# Shaping a minibinder for an iron-sulfur dehydrogenase component

The target is an Fe-S-cluster-containing dehydrogenase component from Bacillota, or possibly one domain of it.

Target sequence: MKLSLDISRCIGCKLCQIACSAEKEGVYQPTAARLQIEKIYTMQGLETKVAICTQCLDCVEVCPTEAIKYENGMLTYSEEECTGCNECADACPQGVIVVKADTVGICDSCGGSPECVNWCPHGALTFGCREGGGVG

The starting design is a 71-residue minibinder: NDEIKFILAEVILLADQGNYDDAYDKFKDFLSKRDELKEFADELEELKKNGKLSIDNFLEIIFKVIKKYIQ

In silico complex, binder last:
């Protein structure tokens, strides 16, 4: 199960990042959100830069202690098993794994009820198991 | 509640556009209508009154509101 973004519905309000930081960190740190969505003005017009977990599982493969696992269609993270080596952050092609002092922050889908989706006002972010893309 | 996230989204977008007075007024109004958010209304007013309100601490109060509704 994974996140999908319909760029045409995204207004760039960043509530998803704020909600993710609130759920995962409990302190105000928007750079610690496990997703980044940014509207950028260019010569081509308004563009949307998207970094969300695609569930490629590279982080699972490189984790030496199995602190990061893939279970029931979602990533899980055990802080107790984590050694702080940061191999997962280096391997993430989307760059959405947060480096912390002795641990990391990953997108674990909030255990199946992602707050980033819950706080998206226009349904641009969705969460599910699907056969095609998350376009709406 | 869908209304809450639409209002907060508009407040953030106003602030991002540099419409700080409109963002402040809309957020203050949002907070004033909700007794459970009184502490955040007081925090916002204190920062404004003391000339210490910045975009970062404005967004931090929005974060605290969202956190309250997540819990």
């Amino acid at each position: 199960m994974k996140l999908s973004l319909d760029i045409s519905r995204c207004i760039g309000c960043k509530l998803c990042q704020i909600a993710c930081s609130a759920e995962k960190e409990g302190v105000y740190q928007p750079t610690a959100a496990r997703l980044q969505i940014e509207k950028i003005y260019t010569m081509q017009g308004l563009e949307t830069k998207v970094a969300i977990c695609t569930q490629c599982l590279d982080c699972v493969e490189v984790c030496p202690t199995e602190a990061i696992k893939y279970e029931n269609g979602m990533l899980t993270y055990s802080e107790e098993e984590c050694t702080g080596c940061n191999e997962c952050a280096d391997a993430c092609p989307q760059g959405v794994i947060v480096v912390k002092a002795d641990t990391v922050g990953i997108c674990d889908s909030c255990g199946g009820s992602p707050e980033c989706v819950n706080w998206c006002p226009h349904g641009a972010l969705t969460f599910g198991c699907r056969e095609g893309g998350g376009v709406g | 509640n869908d209304e809450i996230k639409f209002i907060l989204a508009e407040v953030i977008l106003l602030a991002d556009q540099g419409n700080y007075d409109d963002a402040y007024d809309k957020f203050k109004d949002f907070l004033s209508k909700r007794d459970e958010l009184k502490e955040f209304a007081d925090e916002l007013e204190e920062l404004k009154k003391n000339g210490k309100l910045s975009i970062d601490n404005f967004l931090e109060i929005i974060f605290k509101v969202i956190k309250k509704y997540i819990q």

The site spans helices and loops. The target's L15, I18, A19 and A22 offer a nonpolar helical surface, joined by loop residues I11, C13 and G26 to Y28, and by a later stretch that includes W119, P121 and H122. The binder meets it with helix 1 (including positions 2 to 13) and helix 4 (including positions 56 to 70).

All structures and binding outcomes here are computational estimates, not measurements. Each variant is built from, and compared with, the best design so far, called the working design.

## 1. What do L13V and F63H do?

Result: The pair is predicted to be harmless but no real gain, so the working design stays. Valine barely reaches target I11 and loses C13. Histidine keeps phenylalanine's contacts with target I18, A22, V27 and Y28, and adds a hydrogen bond to the Y28 backbone. Another flat ring can apparently serve here.

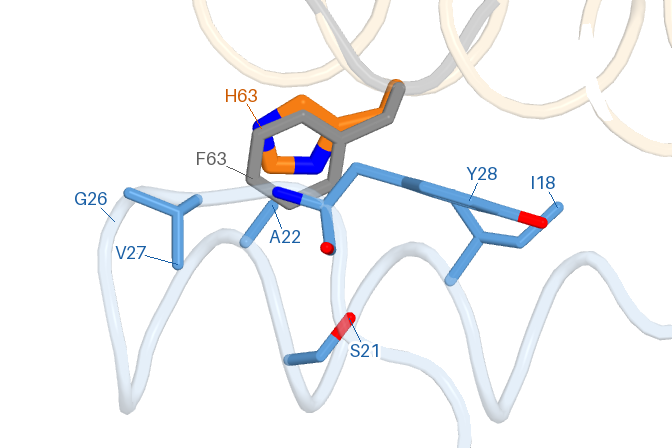
F63H beside target I18, A22 and Y28, with the old side chain gray, the new one orange and target residues blue. The close-ups each come from a single predicted structure, whose polar contacts are dashed; a bond that most other predictions lack is treated as absent in the text.

## 2. How do I4V, I12V and Y69F fare?

Result: This variant scores below the working design. Binder positions 4 and 69 still touch target W119, while the shorter V12 trades target L15 for I18. Binder K5 also stops resting against target C120, so looser helix 1 packing may contribute.

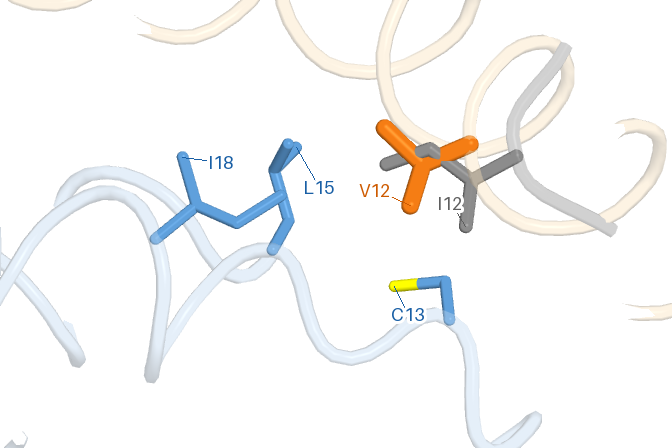
I12V with target C13, L15 and I18.

## 3. What happens with F6I, L13Y and F63Y?

Result: Predicted binding falls sharply, and the binder cannot be placed reliably. The edits remove the ring that lay against target P121 and H122, add bulk by target I11 and C13, and put a hydroxyl on the closely surrounded ring at binder position 63. Any could be responsible.

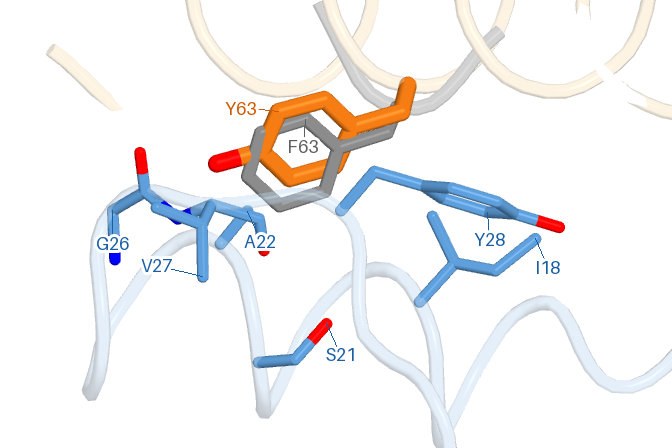
F63Y with target I18, A22 and Y28.

## 4. What about I12W, D56M and K67T?

Result: The set is computed to be strongly unfavorable, with no dependable bound structure. Tryptophan may be too large where binder I12 met target L15, and threonine may be too short to keep lysine's hydrogen bond to the target G26 backbone. Binder D56 had only grazed target Y28.

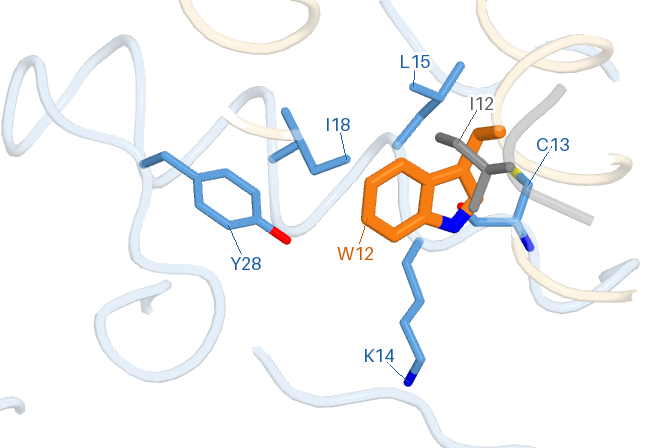
I12W with target C13, L15 and I18.

## 5. How does the binder respond to L8E, L13W and I66Q?

Result: These edits are expected to reduce affinity greatly, and the binding geometry becomes uncertain. Binder L8 and I66 both lay against target W119, with I66 also meeting I18 and A19. Burying polar replacements there is probably costly, though the bulky binder W13 could also matter.

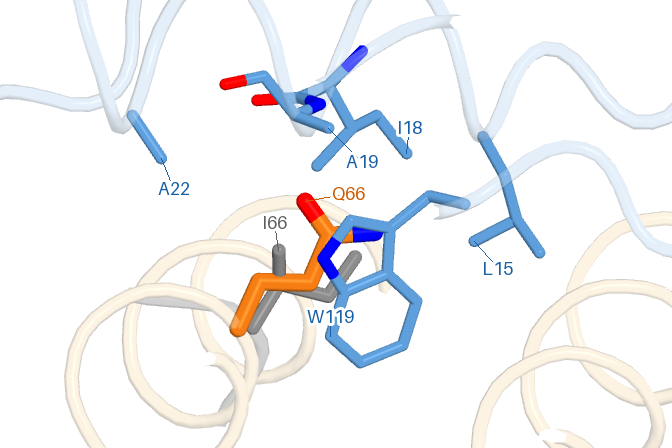
I66Q, overlaid on the earlier design's pose, with target I18, A19 and W119.

## 6. What follows from K5L, L13W and F63M?

Result: The variant scores far below the working design and yields no trustworthy complex. Leucine's side chain cannot make the hydrogen bonds that binder K5 donated to the backbone of target N118 and C120. The binder also loses its ring at 63 and gains a large one at 13, so the cause is unresolved.

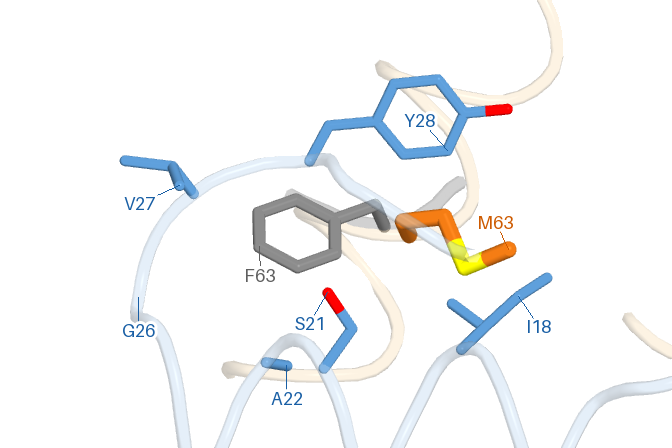
F63M, overlaid on the earlier design's pose, with target I18, A22 and Y28.

## 7. What do I66M and I70M do?

Result: The pair is predicted to be helpful and enters the working design. M66 keeps target I18, A19 and W119 and adds L15. M70 keeps target E23 and E115, exchanging A19 for A22 and W119. Methionine is longer and more flexible than isoleucine, which may let it follow this surface better, even as binder F63 loses target S21 and G26.

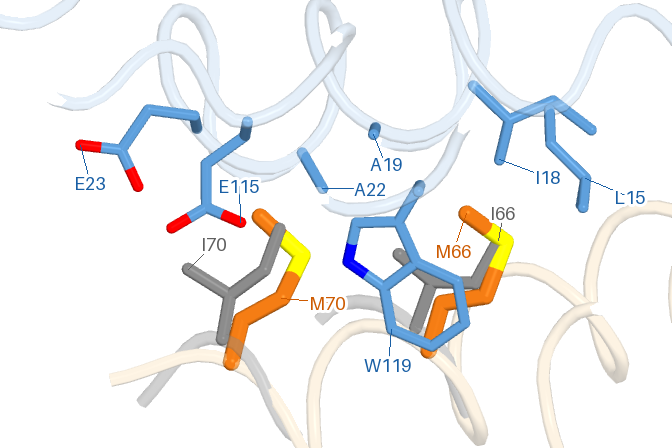
I66M and I70M with target L15, A19, A22 and W119.

## 8. How do I4T, E60Y and Y69M compare?

Result: Together they are expected to enhance affinity, and all are carried forward. Their partners are unchanged: target W119 for T4 and M69, and target Y28 for Y60. An aromatic neighbor may suit Y28 better than glutamate did, but no variant isolates that edit. Elsewhere, binder L8 gains target L15, and binder L13 loses target C13.

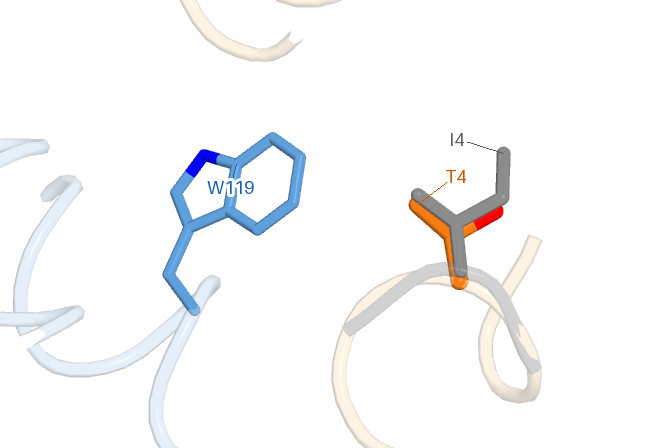
I4T beside target W119.

## 9. What comes of L59I, Y60R and F63L?

Result: They are predicted to diminish binding severely. I59 shifts from target Y28 to I18, R60 finds no lasting partner, and L63 loses target I18 and V27. Thinner packing around target Y28 is a plausible cause, along with binder K5 losing its hydrogen bond to target C120.

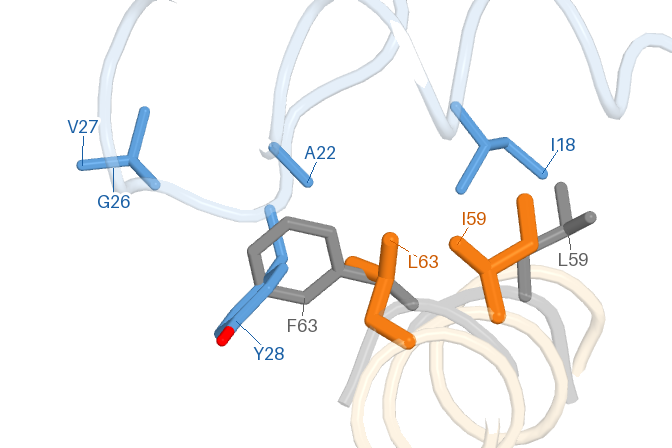
F63L and L59I with target I18, V27 and Y28.

## 10. Where do D56E, V65I and M66I lead?

Result: Predicted binding is about level, and the edits are not kept. The longer E56 hydrogen bonds to target Y28, while binder position 65 stays off the interface. I66 gives up target L15, and binder M70 swaps target W119 for A19. Gains and losses may cancel.

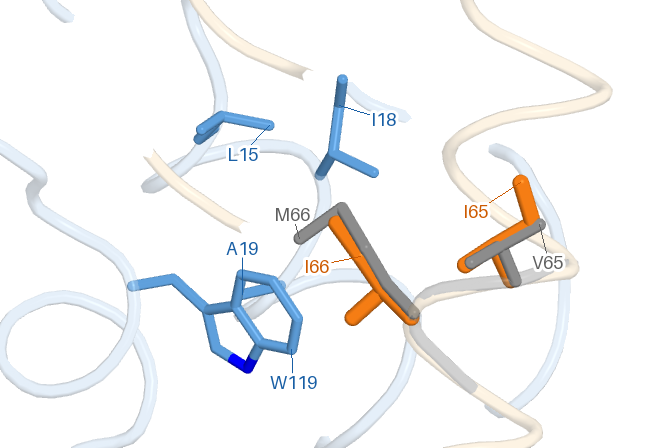
M66I and V65I with target L15, I18, A19 and W119.

## 11. What is the effect of F6P, Y60V and F63M?

Result: The combination is predicted to be very harmful. P6 loses target H122, V60 only brushes target Y28, and binder K5 lets go of target C120. Proline lacks a backbone NH and may distort helix 1. M63 keeps the ring's partners, though perhaps not its fit.

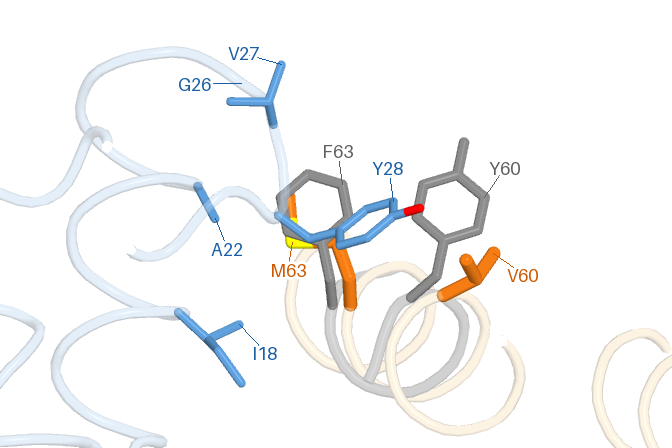
F63M and Y60V with target I18, A22 and Y28.

## 12. How do F63L and M70I fare?

Result: This pair scores far below the working design. L63 touches the same residues as phenylalanine, but I70 loses target A22, E23 and E115, keeping only W119. Binder K5 again loses its bond to target C120, suggesting that helix 4 edits can alter how helix 1 sits.

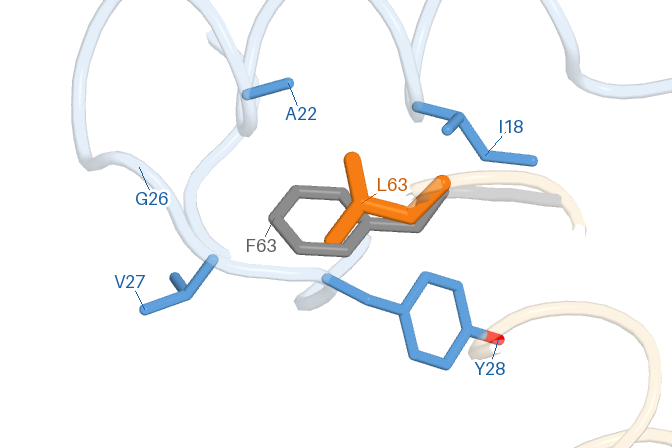
F63L with target I18, A22, V27 and Y28.

## 13. What about A9R, L13F and F63Y?

Result: A large drop in affinity is expected, and no reliable placement emerges. Every edit enlarges an interface side chain: A9 faced target C13, L13 met target I11, and F63 sat among target I18, A22, V27 and Y28. Crowding is a reasonable guess.

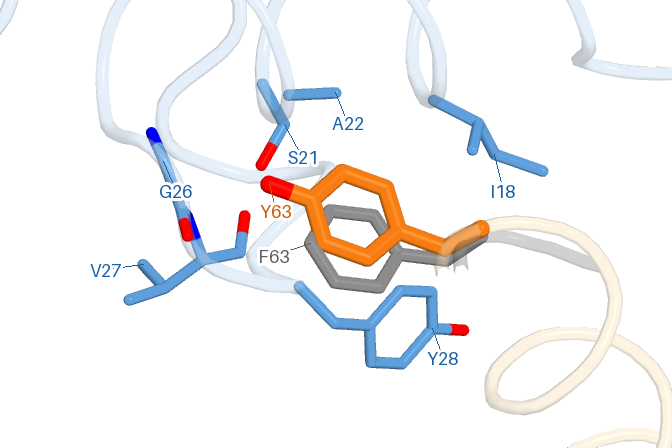
F63Y, overlaid on the earlier design's pose, with target A22, V27 and Y28.

## 14. What happens with A9E, I12L and M66T?

Result: The edits are computed to be highly unfavorable, leaving the bound arrangement in doubt. Glutamate brings charge and bulk beside target C13, leucine reshapes the contact with target C13 and L15, and threonine probably cannot span target L15 to W119 as methionine did. Their effects cannot be separated.

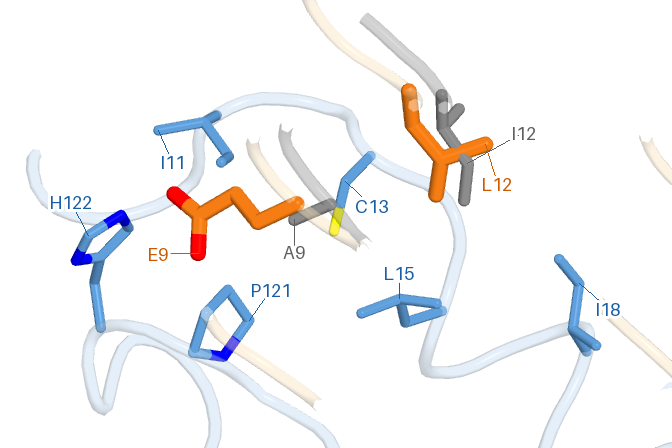
A9E and I12L, overlaid on the earlier design's pose, with target C13, L15 and P121.

## 15. What do F6E and M66I do?

Result: They are predicted to diminish binding. E6 loses target H122 and scarcely meets P121, while I66 again drops target L15. Since M66I was tolerated in variant 10, losing the ring at binder position 6 is the likelier cause, although that variant's other edits may have masked a cost.

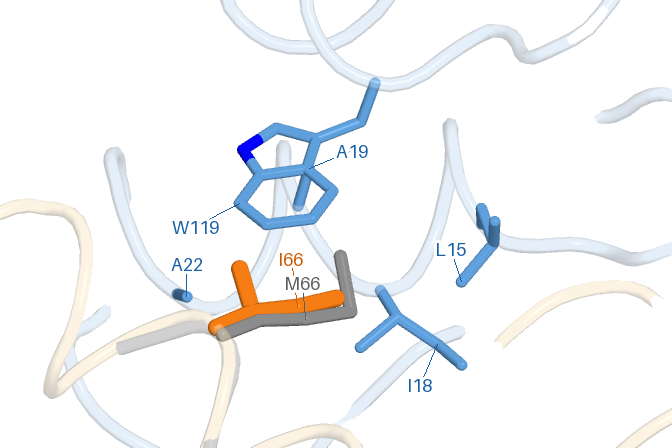
M66I with target L15, I18, A19 and W119.

## 16. How does the binder respond to D2K, D56E and L59K?

Result: This set is predicted to boost binding, and the variant becomes the working design. E56 gains a hydrogen bond to target Y28. K59 keeps Y28 and adds target I18, probably through the hydrocarbon part of its side chain, and binder F63 regains target G26. Binder position 2 has no stable contact before or after, so contacts cannot explain any role it plays.

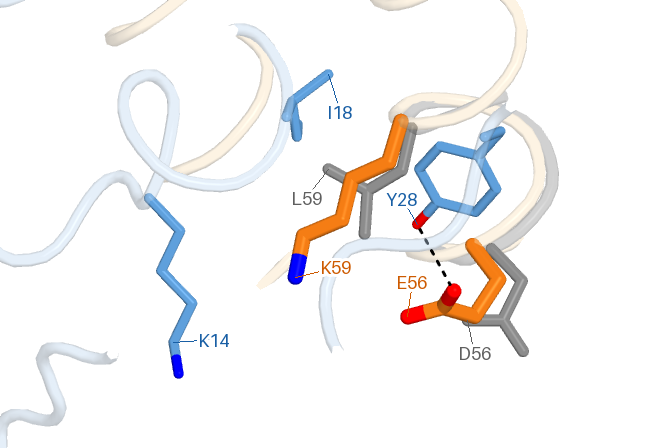
L59K and D56E with target K14, I18 and Y28.

## 17. What follows from F6Y, I12T and E56K?

Result: The variant scores far below the working design. Y6 retains target P121 and H122, but T12 only skims target C13 and L15. K56 loses the hydrogen bond to target Y28, and binder K59 loses target I18. The contacts point toward the edits at 12 and 56 without clearing F6Y.

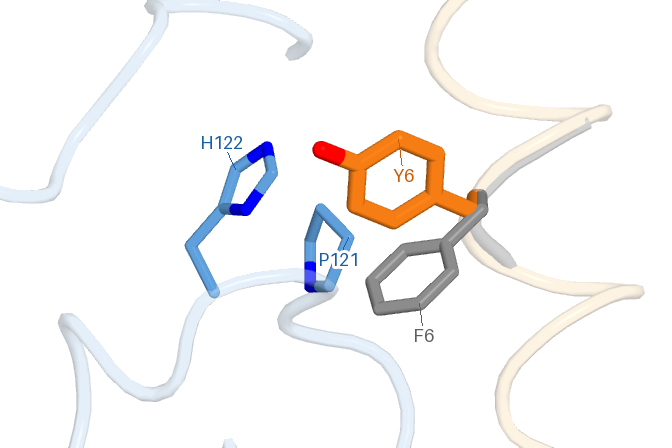
F6Y with target P121 and H122.

## The resulting design

The best design is variant 16, which carries D2K, I4T, D56E, L59K, E60Y, I66M, Y69M and I70M. It scores far above the start, and its interface is predicted with confidence.

Final sequence: NKETKFILAEVILLADQGNYDDAYDKFKDFLSKRDELKEFADELEELKKNGKLSIENFKYIIFKVMKKMMQ

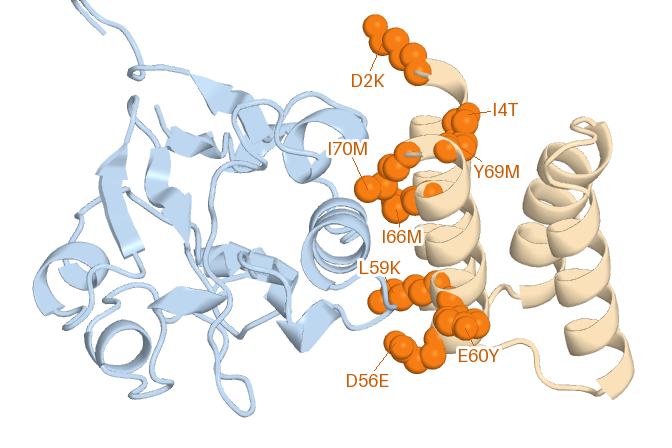
The final complex, with the target pale blue, the binder pale orange and side chains that differ from the start as orange spheres.

## What this target wants from a binder

Edits always came in groups, so preferences at single positions are inferences.

On helix 4, the predictions favor a flat ring at 63 against target I18, A22, V27 and Y28: phenylalanine, with histidine apparently tolerated. They favor flexible nonpolar side chains at 66, 69 and 70 around target W119. Target Y28 is well served by binder E56, K59 and Y60, while binder K67 reaches the target G26 backbone.

On helix 1, they favor K5 for hydrogen bonds to the target N118 and C120 backbone, and F6 against target P121 and H122. A small A9 and aliphatic L8, I12 and L13 cover target I11, C13 and L15.

The predictions argue against bulky aromatics at binder positions 12 or 13, large charged residues at 9, and polar replacements at 8, 12 or 66. Every variant that replaced binder F6, or put leucine, methionine or tyrosine at 63, was also predicted to bind less well.